Biochemist: The target is molybdopterin-guanine dinucleotide biosynthesis protein MobA from Corynebacterium.

Target sequence: MSFPANTSVIVLAGGKSERMGHDKAQVKVDGIRLFDATVANIPPQCEVVAVSPFELGFSPQVCESPAYGGPVAGIAAAVPKCSGALIAIMAVDAPAAPTLLAPMAKALSQHDADAVVISDGSHRNPLCSLWHAQALRQALDRLDRTRDIAAKRLLDHAKVVVLQGNGAEQDYDTPEQLRSLGRISF

Starting minibinder: MSRAERERRRRRREYRELFRNLLARLRALEELLRSDPGRAEYYRTAIRHVRRALRAVAERLRR

Predicted starting complex, target first:
């Protein structure tokens, strides 16, 4: 099953976790970085742009300046590096979520919409989404600022199709959640 | 079989799947490097990243 080759994937690979005392970019499960697990699930023809203040050994890698401006600031820093007609937003918190990119691309192609956003049944997750690139640029342009802005603000004036997740969208934000995957280290 | 043994088998299956996905990604990047030389530096960098990840997963599977 082919995936559209003209897609850029922004991988949000940073963010302080108060409960863990470490940046998410440092988190490993059984010695394997969450970032590496996330990238492994991205179709290989997709361009990947990583966002992190920590050196990941990946290129291209960007970070908002100053660091820790929140996910919208990270997305805004990454978009100029994206060359795809479609731009996906993914986060290392949900390392299996990129497996949803194929059904998201199908849904986007079948509807007159700006974006497809995954739902876990309760909430839409703006950090698990696939956009027409110009629509994402417009969503960012409508914001007064990109720092310390809730990610849901990207959706405020966008025509969005909501796609129900299959469990791959599960995020792992706490040490307890991450321990269900294996041994955590930094 | 104990609960601990079931969990170990589940995690090992997951790591084998991750290894397969990374290997497929590596093969695809190597093909793109050959067929799309205009983006060669991107593919070379991505290949280095995938090889590091493959080594980490292979080490985990040896435990």
């Amino acid at each position: 099953m082919s995936f559209p080759a003209n897609t850029s994937v922004i991988v949000l690979a940073g963010g302080k976790s108060e409960r863990m005392g470490h940046d998410k970019a440092q988190v490993k499960v059984d010695g394997i970085r969450l970032f590496d697990a996330t990238v492994a699930n991205i179709p290989p023809q997709c361009e990947v742009v990583a966002v992190s203040p920590f050196e990941l050994g990946f290129s291209p890698q960007v970070c908002e300046s100053p660091a820790y401006g929140g996910p919208v600031a990270g997305i805004a820093a990454a978009v100029p590096k994206c060359s795809g007609a479609l731009i996906a937003i993914m986060a290392v918190d949900a390392p299996a979520a990129p497996t949803l990119l194929a059904p998201m691309a199908k849904a986007l192609s079948q509807h007159d919409a700006d974006a497809v956003v995954i739902s876990d049944g309760s909430h839409r997750n703006p950090l698990c989404s696939l956009w027409h690139a110009q629509a994402l640029r417009q969503a960012l342009d409508r914001l007064d600022r990109t720092r310390d802005i809730a990610a849901k603000r990207l959706l405020d004036h966008a025509k969005v199709v909501v796609l129900q997740g299959n469990g791959a969208e599960q995020d792992y934000d706490t040490p307890e959640q991450l321990r269900s995957l294996g041994r955590i280290s930094f | 079989m104990s609960r601990a043994e079931r969990e170990r088998r589940r995690r090992r299956r997951e790591y084998r799947e991750l290894f397969r996905n990374l290997l497929a990604r590596l093969r695809a990047l190597e093909e793109l490097l050959r067929s799309d030389p205009g983006r060669a530096e991107y593919y070379r960098t991505a290949i280095r990243h995938v090889r590091r990840a493959l080594r980490a997963v292979a080490e985990r599977l040896r435990r």

Structural biologist: All the structures and effects on binding here come from computation, not measurement.

Biochemist: What does A56L do in the binder's second helix?

Structural biologist: The starting design has no reliable placement on MobA, so Ala56 has no assignable partners. The mutation is predicted to weaken binding. The placement stays uncertain with leucine, leaving no contacts to explain why.

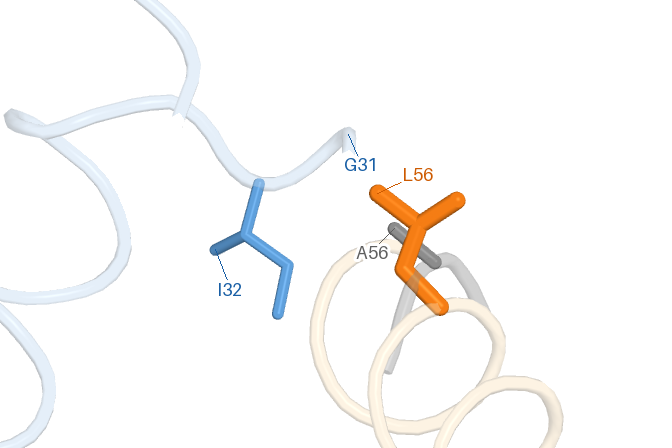
A56L near target Gly31 and Ile32, with the old side chain gray, the new one orange and target residues blue. In every panel, a dashed line is a polar contact in that particular model; a bond that most other predictions lack is treated as absent in the text.

Biochemist: And Y15E/R63E, in the first helix and at the C-terminus?

Structural biologist: What Tyr15 and Arg63 touch is equally unclear. This variant is a poorer predicted binder. It shifts the charge toward negative and removes an aromatic ring, but it docks unconvincingly, and neither mutation can be singled out.

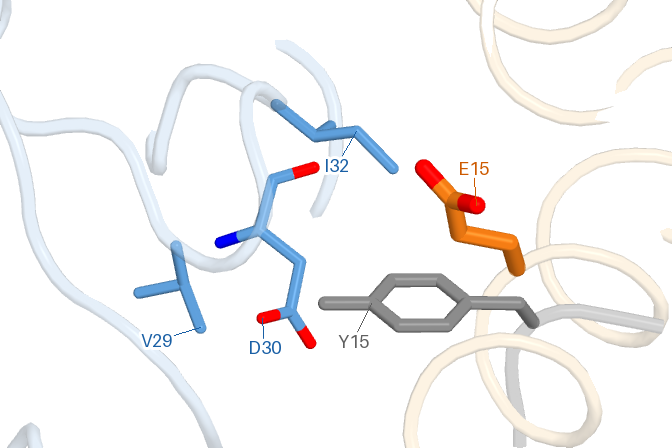
Y15E with target Val29, Asp30 and Ile32.

Biochemist: What about L18W/R52S, one in each helix?

Structural biologist: Neither Leu18 nor Arg52 has dependable contacts in the starting design. The modelled interaction gets weaker. The binder's position remains unresolved, and so does the cause.

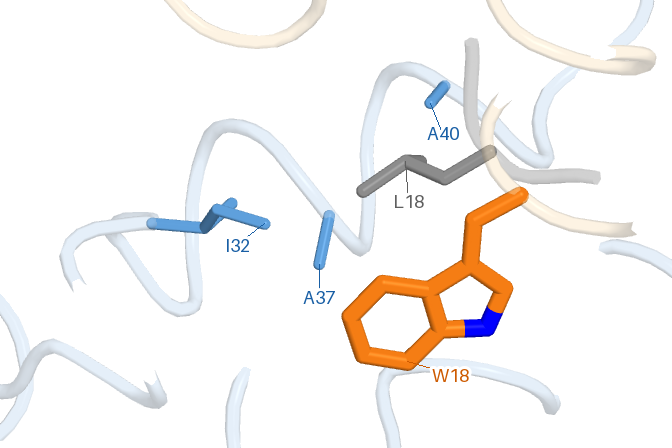
L18W with target Ile32, Ala37 and Ala40.

Biochemist: How does E7I/R25K fare in the first helix?

Structural biologist: The partners of Glu7 and Arg25 are uncertain too. Predicted binding is essentially unchanged, and no clear docking emerges. The starting design remains the parent, the one that new mutations are made on.

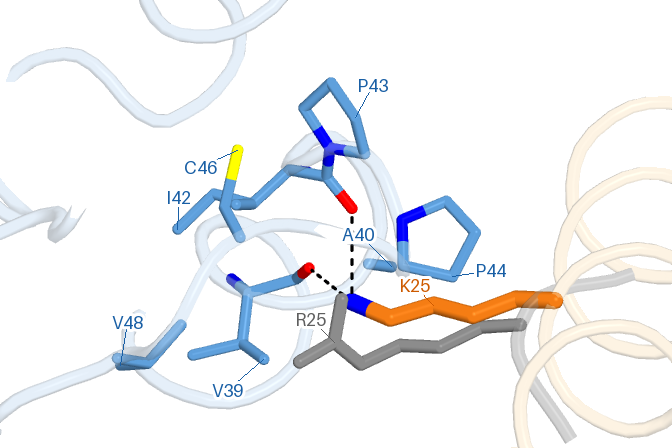
R25K with target residues including Val39, Ile42 and Pro44.

Biochemist: And L18P/A28G, in that same helix?

Structural biologist: I can't assign contacts to Leu18 or Ala28 here. The variant is predicted to bind more weakly, again without a trustworthy placement. Proline and glycine both tend to destabilize helices, which may be the reason.

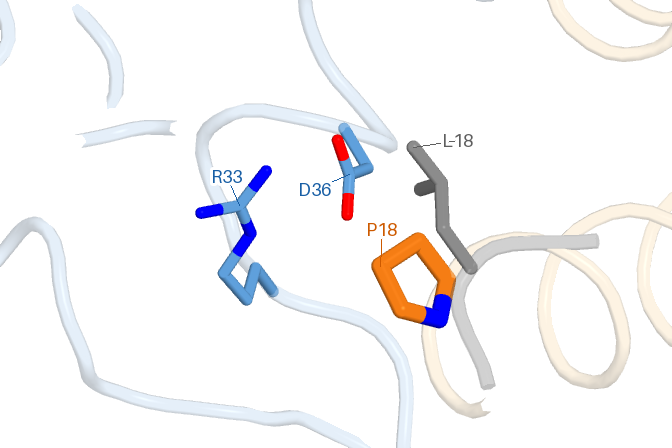
L18P with target Arg33 and Asp36, the old binder superimposed on the new pose.

Biochemist: What happens with A46Q in the second helix?

Structural biologist: Ala46 has no defined partner in the parent. The modelled interface improves, and the binder now takes a definite position. Gln46 rests against target Phe58 and hydrogen-bonds to the backbone of target Ser59. Its reach and amide group probably supply an anchor that alanine cannot. This becomes the parent.

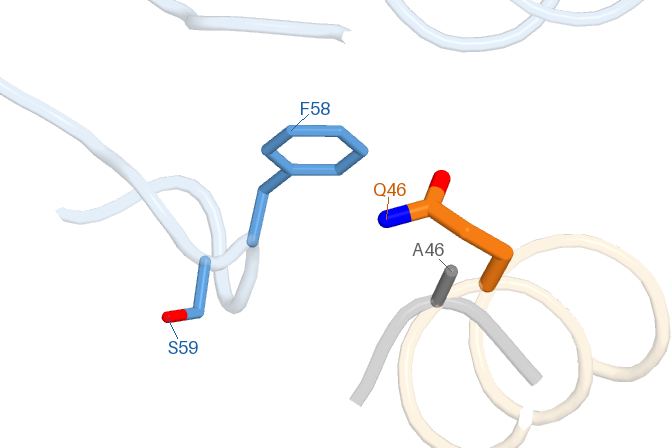
A46Q with target Phe58 and Ser59.

Biochemist: On that parent, what does R39Y/R52G do?

Structural biologist: Arg39, in the loop between the binder's helices, grazes target Glu47, while binder Arg52 sits near the like charge of target Arg33. The pair is predicted to weaken binding, and the docking turns uncertain again. Losing a positive charge near the glutamate, or putting glycine in a helix, might outweigh any relief from repulsion.

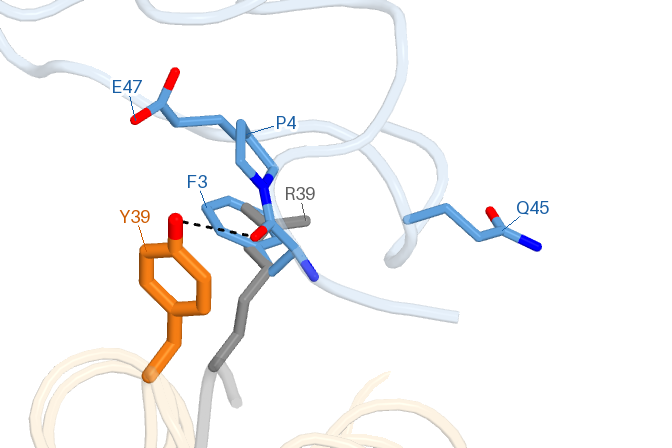
R39Y with target Phe3, Pro4, Gln45 and Glu47.

Biochemist: What about L32Y, late in the first helix?

Structural biologist: Leu32 only just reaches target Pro44. Tyrosine makes this a poorer predicted binder, with no reliable placement. The ring may be too bulky there, though so light an original contact explains little.

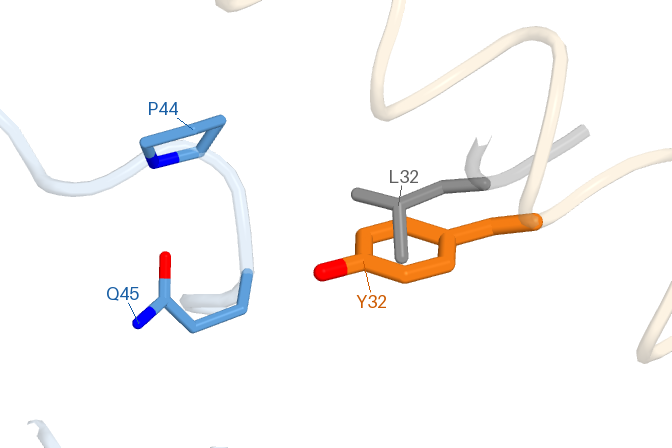
L32Y with target Pro44 and Gln45.

Biochemist: And T45S in the second helix?

Structural biologist: Thr45 lies against target Ser59. With serine, the modelled interaction gets stronger. Binder Ser45 hydrogen-bonds to that residue's backbone, and dropping threonine's methyl group may let the helix sit more comfortably against the target loop. The mutation is kept.

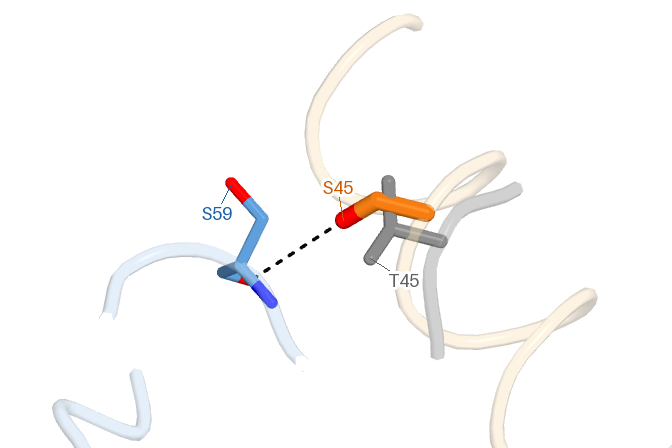
T45S with target Ser59.

Biochemist: How does the R39N/A53I trial go?

Structural biologist: Binder Arg39 brushes target Gln45 and Glu47, and Ala53, in the second helix, sits against target Asp36. The modelled interface deteriorates sharply, and the binder loses its defined position. Branched isoleucine might crowd the aspartate, or the loop might need its positive charge; the trial cannot separate the two.

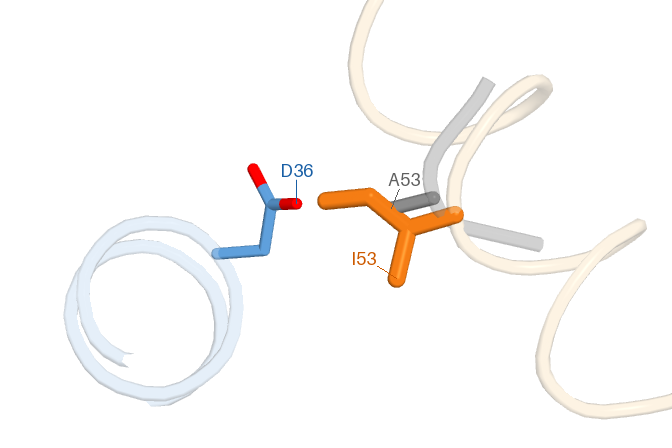
A53I with target Asp36.

Biochemist: What does L22I do in the first helix?

Structural biologist: Leu22 contacts target Ala40. The variant is predicted to bind far more weakly and no longer docks convincingly. Isoleucine matches leucine in size but branches closer to the backbone, so shape is the likely problem.

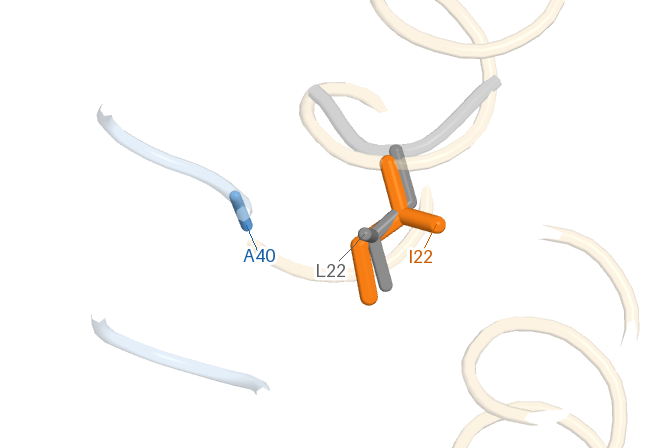
L22I with target Ala40.

Biochemist: And R10Y/A28Y, along the same helix?

Structural biologist: Arg10 skims target Ser180, and binder Ala28 nestles against target Pro44. The modelled interaction gets weaker. Binder Tyr10 finds no lasting partner. Tyr28 meets target Pro44 and Gln45, but binder Leu29 loses its contact with the proline, and binder Leu32 with both. The ring may displace its neighbours, though losing the arginine could also matter.

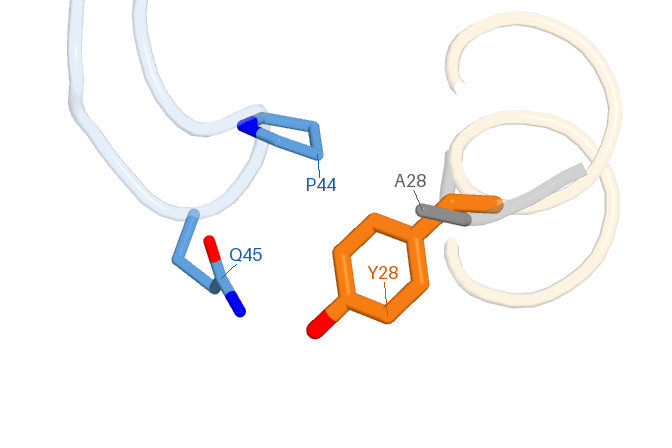
A28Y with target Pro44 and Gln45.

Biochemist: What about H49Y, midway along the second helix?

Structural biologist: His49 lies against target Phe35, Val39 and Phe58 and hydrogen-bonds to target Asp36. The mutation is predicted to strengthen binding. Tyr49 keeps all of that and also presses against the aspartate, so its larger ring probably covers this hydrophobic patch better while still offering a polar tip. Binder Arg39 gains a salt bridge to target Glu47, although binder Leu29 and Leu32 leave target Pro44, and binder Tyr42 loses its hydrogen bond to the backbone of target Cys46. H49Y joins the parent.

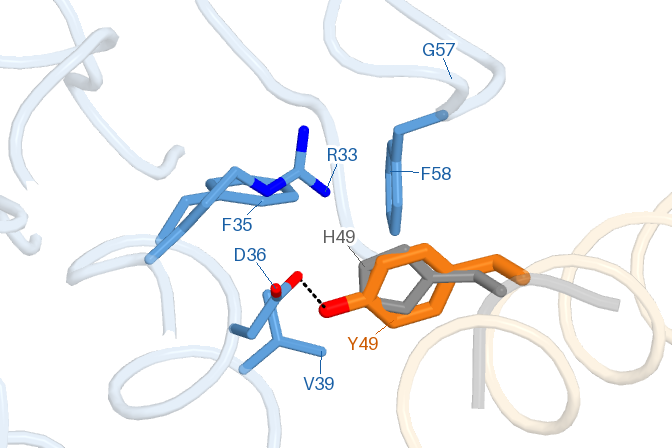
H49Y with target residues including Phe35, Asp36, Val39 and Phe58.

Biochemist: How does L22F fare?

Structural biologist: Leu22 still rests on target Ala40. With phenylalanine, the design is predicted to bind more tightly. Phe22 spans target Asp36 and Ala40. Like leucine, and unlike isoleucine, it is unbranched at the beta carbon, which may preserve the fit while the ring adds reach.

Contacts also shift around target Asp30. Binder Arg11 now meets it, Arg60 leaves it, Tyr15 switches its hydrogen bond to that residue's backbone, and Glu14 brings a like charge close. L22F is carried forward.

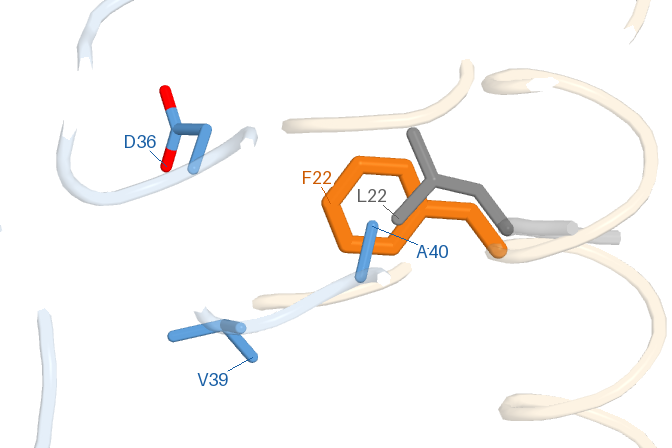
L22F with target Asp36, Val39 and Ala40.

Biochemist: What happens with L29A/S45A, one in each helix?

Structural biologist: Leu29 makes only glancing contact with target Pro44, and binder Ser45 has its hydrogen bond to the backbone of target Ser59. The result is a better predicted binder and becomes the parent. In the binder, Ala29 has no persistent contact, Ala45 just brushes target Ser59, and Arg25 gains packing against target Ile42. The serine's hydrogen bond appears dispensable. Smaller side chains may let the helices settle, but neither mutation can take the credit alone.

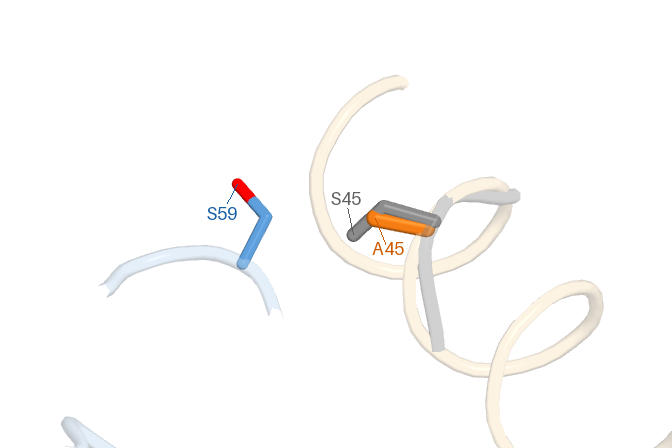
S45A with target Ser59.

Biochemist: And E14Y in the first helix?

Structural biologist: Glu14 sits near the negative charge of target Asp30. Predicted binding stays about level, so the parent is retained. Tyr14 removes that repulsion but only grazes target Ala37. Binder Arg11 loses its packing on target Asp30, binder Leu18 leaves target Ile32, and binder Tyr15 moves its hydrogen bond from the aspartate's backbone to its side chain. Gains and losses may cancel.

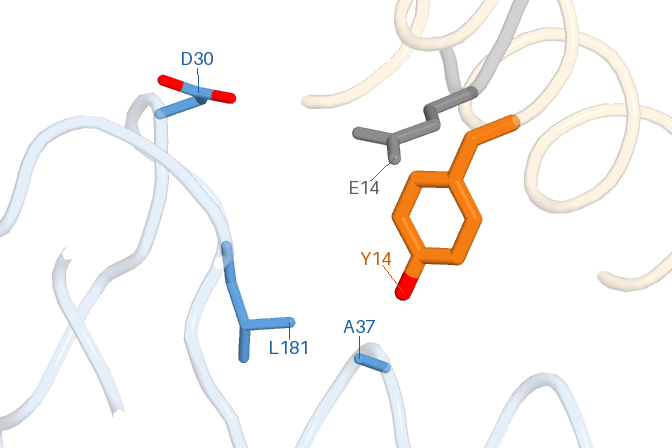
E14Y with target Asp30, Ala37 and Leu181.

Biochemist: What about E14Y/A53M?

Structural biologist: In the parent, Glu14 is still near target Asp30, and binder Ala53 now has no consistent partner. The modelled interface improves, and both mutations are kept. Met53 packs against target Asp36, binder Tyr14 lightly touches target Val29, Asp30, Ile32 and Ala37, and binder Arg10 gains a hydrogen bond to the backbone of target Leu181. Since E14Y alone is neutral, methionine seems to make the difference, possibly with the tyrosine's help. Its flexible, unbranched chain may reach the aspartate in a way that alanine and isoleucine cannot.

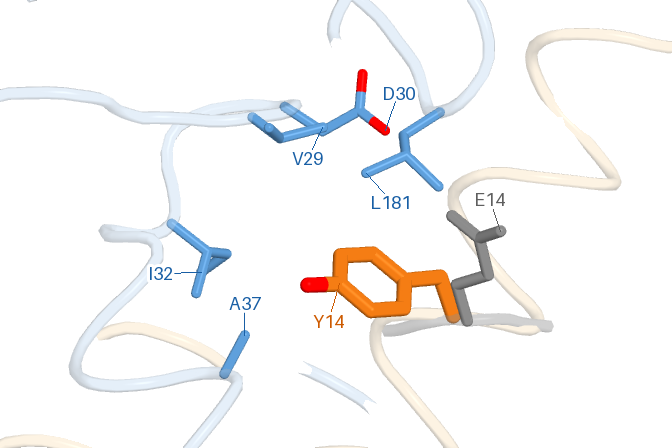
E14Y with target Val29, Asp30, Ile32, Ala37 and Leu181.

Biochemist: Which design comes out best overall?

Structural biologist: The one carrying E14Y/L22F/L29A/T45A/A46Q/H49Y/A53M. It is predicted to bind far more tightly than the start, with a confidently modelled interface.

Final sequence: MSRAERERRRRRRYYRELFRNFLARLRAAEELLRSDPGRAEYYRAQIRYVRRMLRAVAERLRR

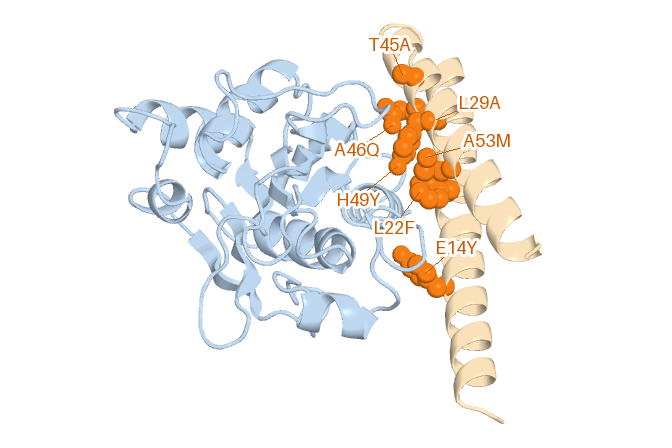
The final complex, with the target pale blue, the binder pale orange and side chains that differ from the start as orange spheres.

Biochemist: So what does this target want from a binder?

Structural biologist: The predictions favor broad packing supported by hydrogen bonds, many to the target's backbone. On the binder's second helix, that means a long polar side chain, Gln46, at target Phe58 and Ser59; an aromatic with a polar tip, Tyr49, over target Phe35, Asp36, Val39 and Phe58; and flexible Met53 against target Asp36. On the first helix, aromatic Phe22 covers target Asp36 and Ala40, while the long Arg25 bonds to the backbone of target Val39 and Ile42.

At one end, binder Arg10, Arg11, Tyr15 and Leu18 offer positive charge and packing around target Asp30 and Ile32. At the other, binder Arg39 pairs with target Glu47, and binder Tyr42 bonds to the backbone of target Val48. Small side chains appear to suit binder positions 28, 29 and 45.

The predictions argue against isoleucine at binder position 22 and tyrosine at 32, and against leucine at 56 in the starting design. More tentatively, because those mutations come in pairs, they disfavor a large ring at 28, isoleucine at 53, replacing Arg39, and proline or glycine within the helices.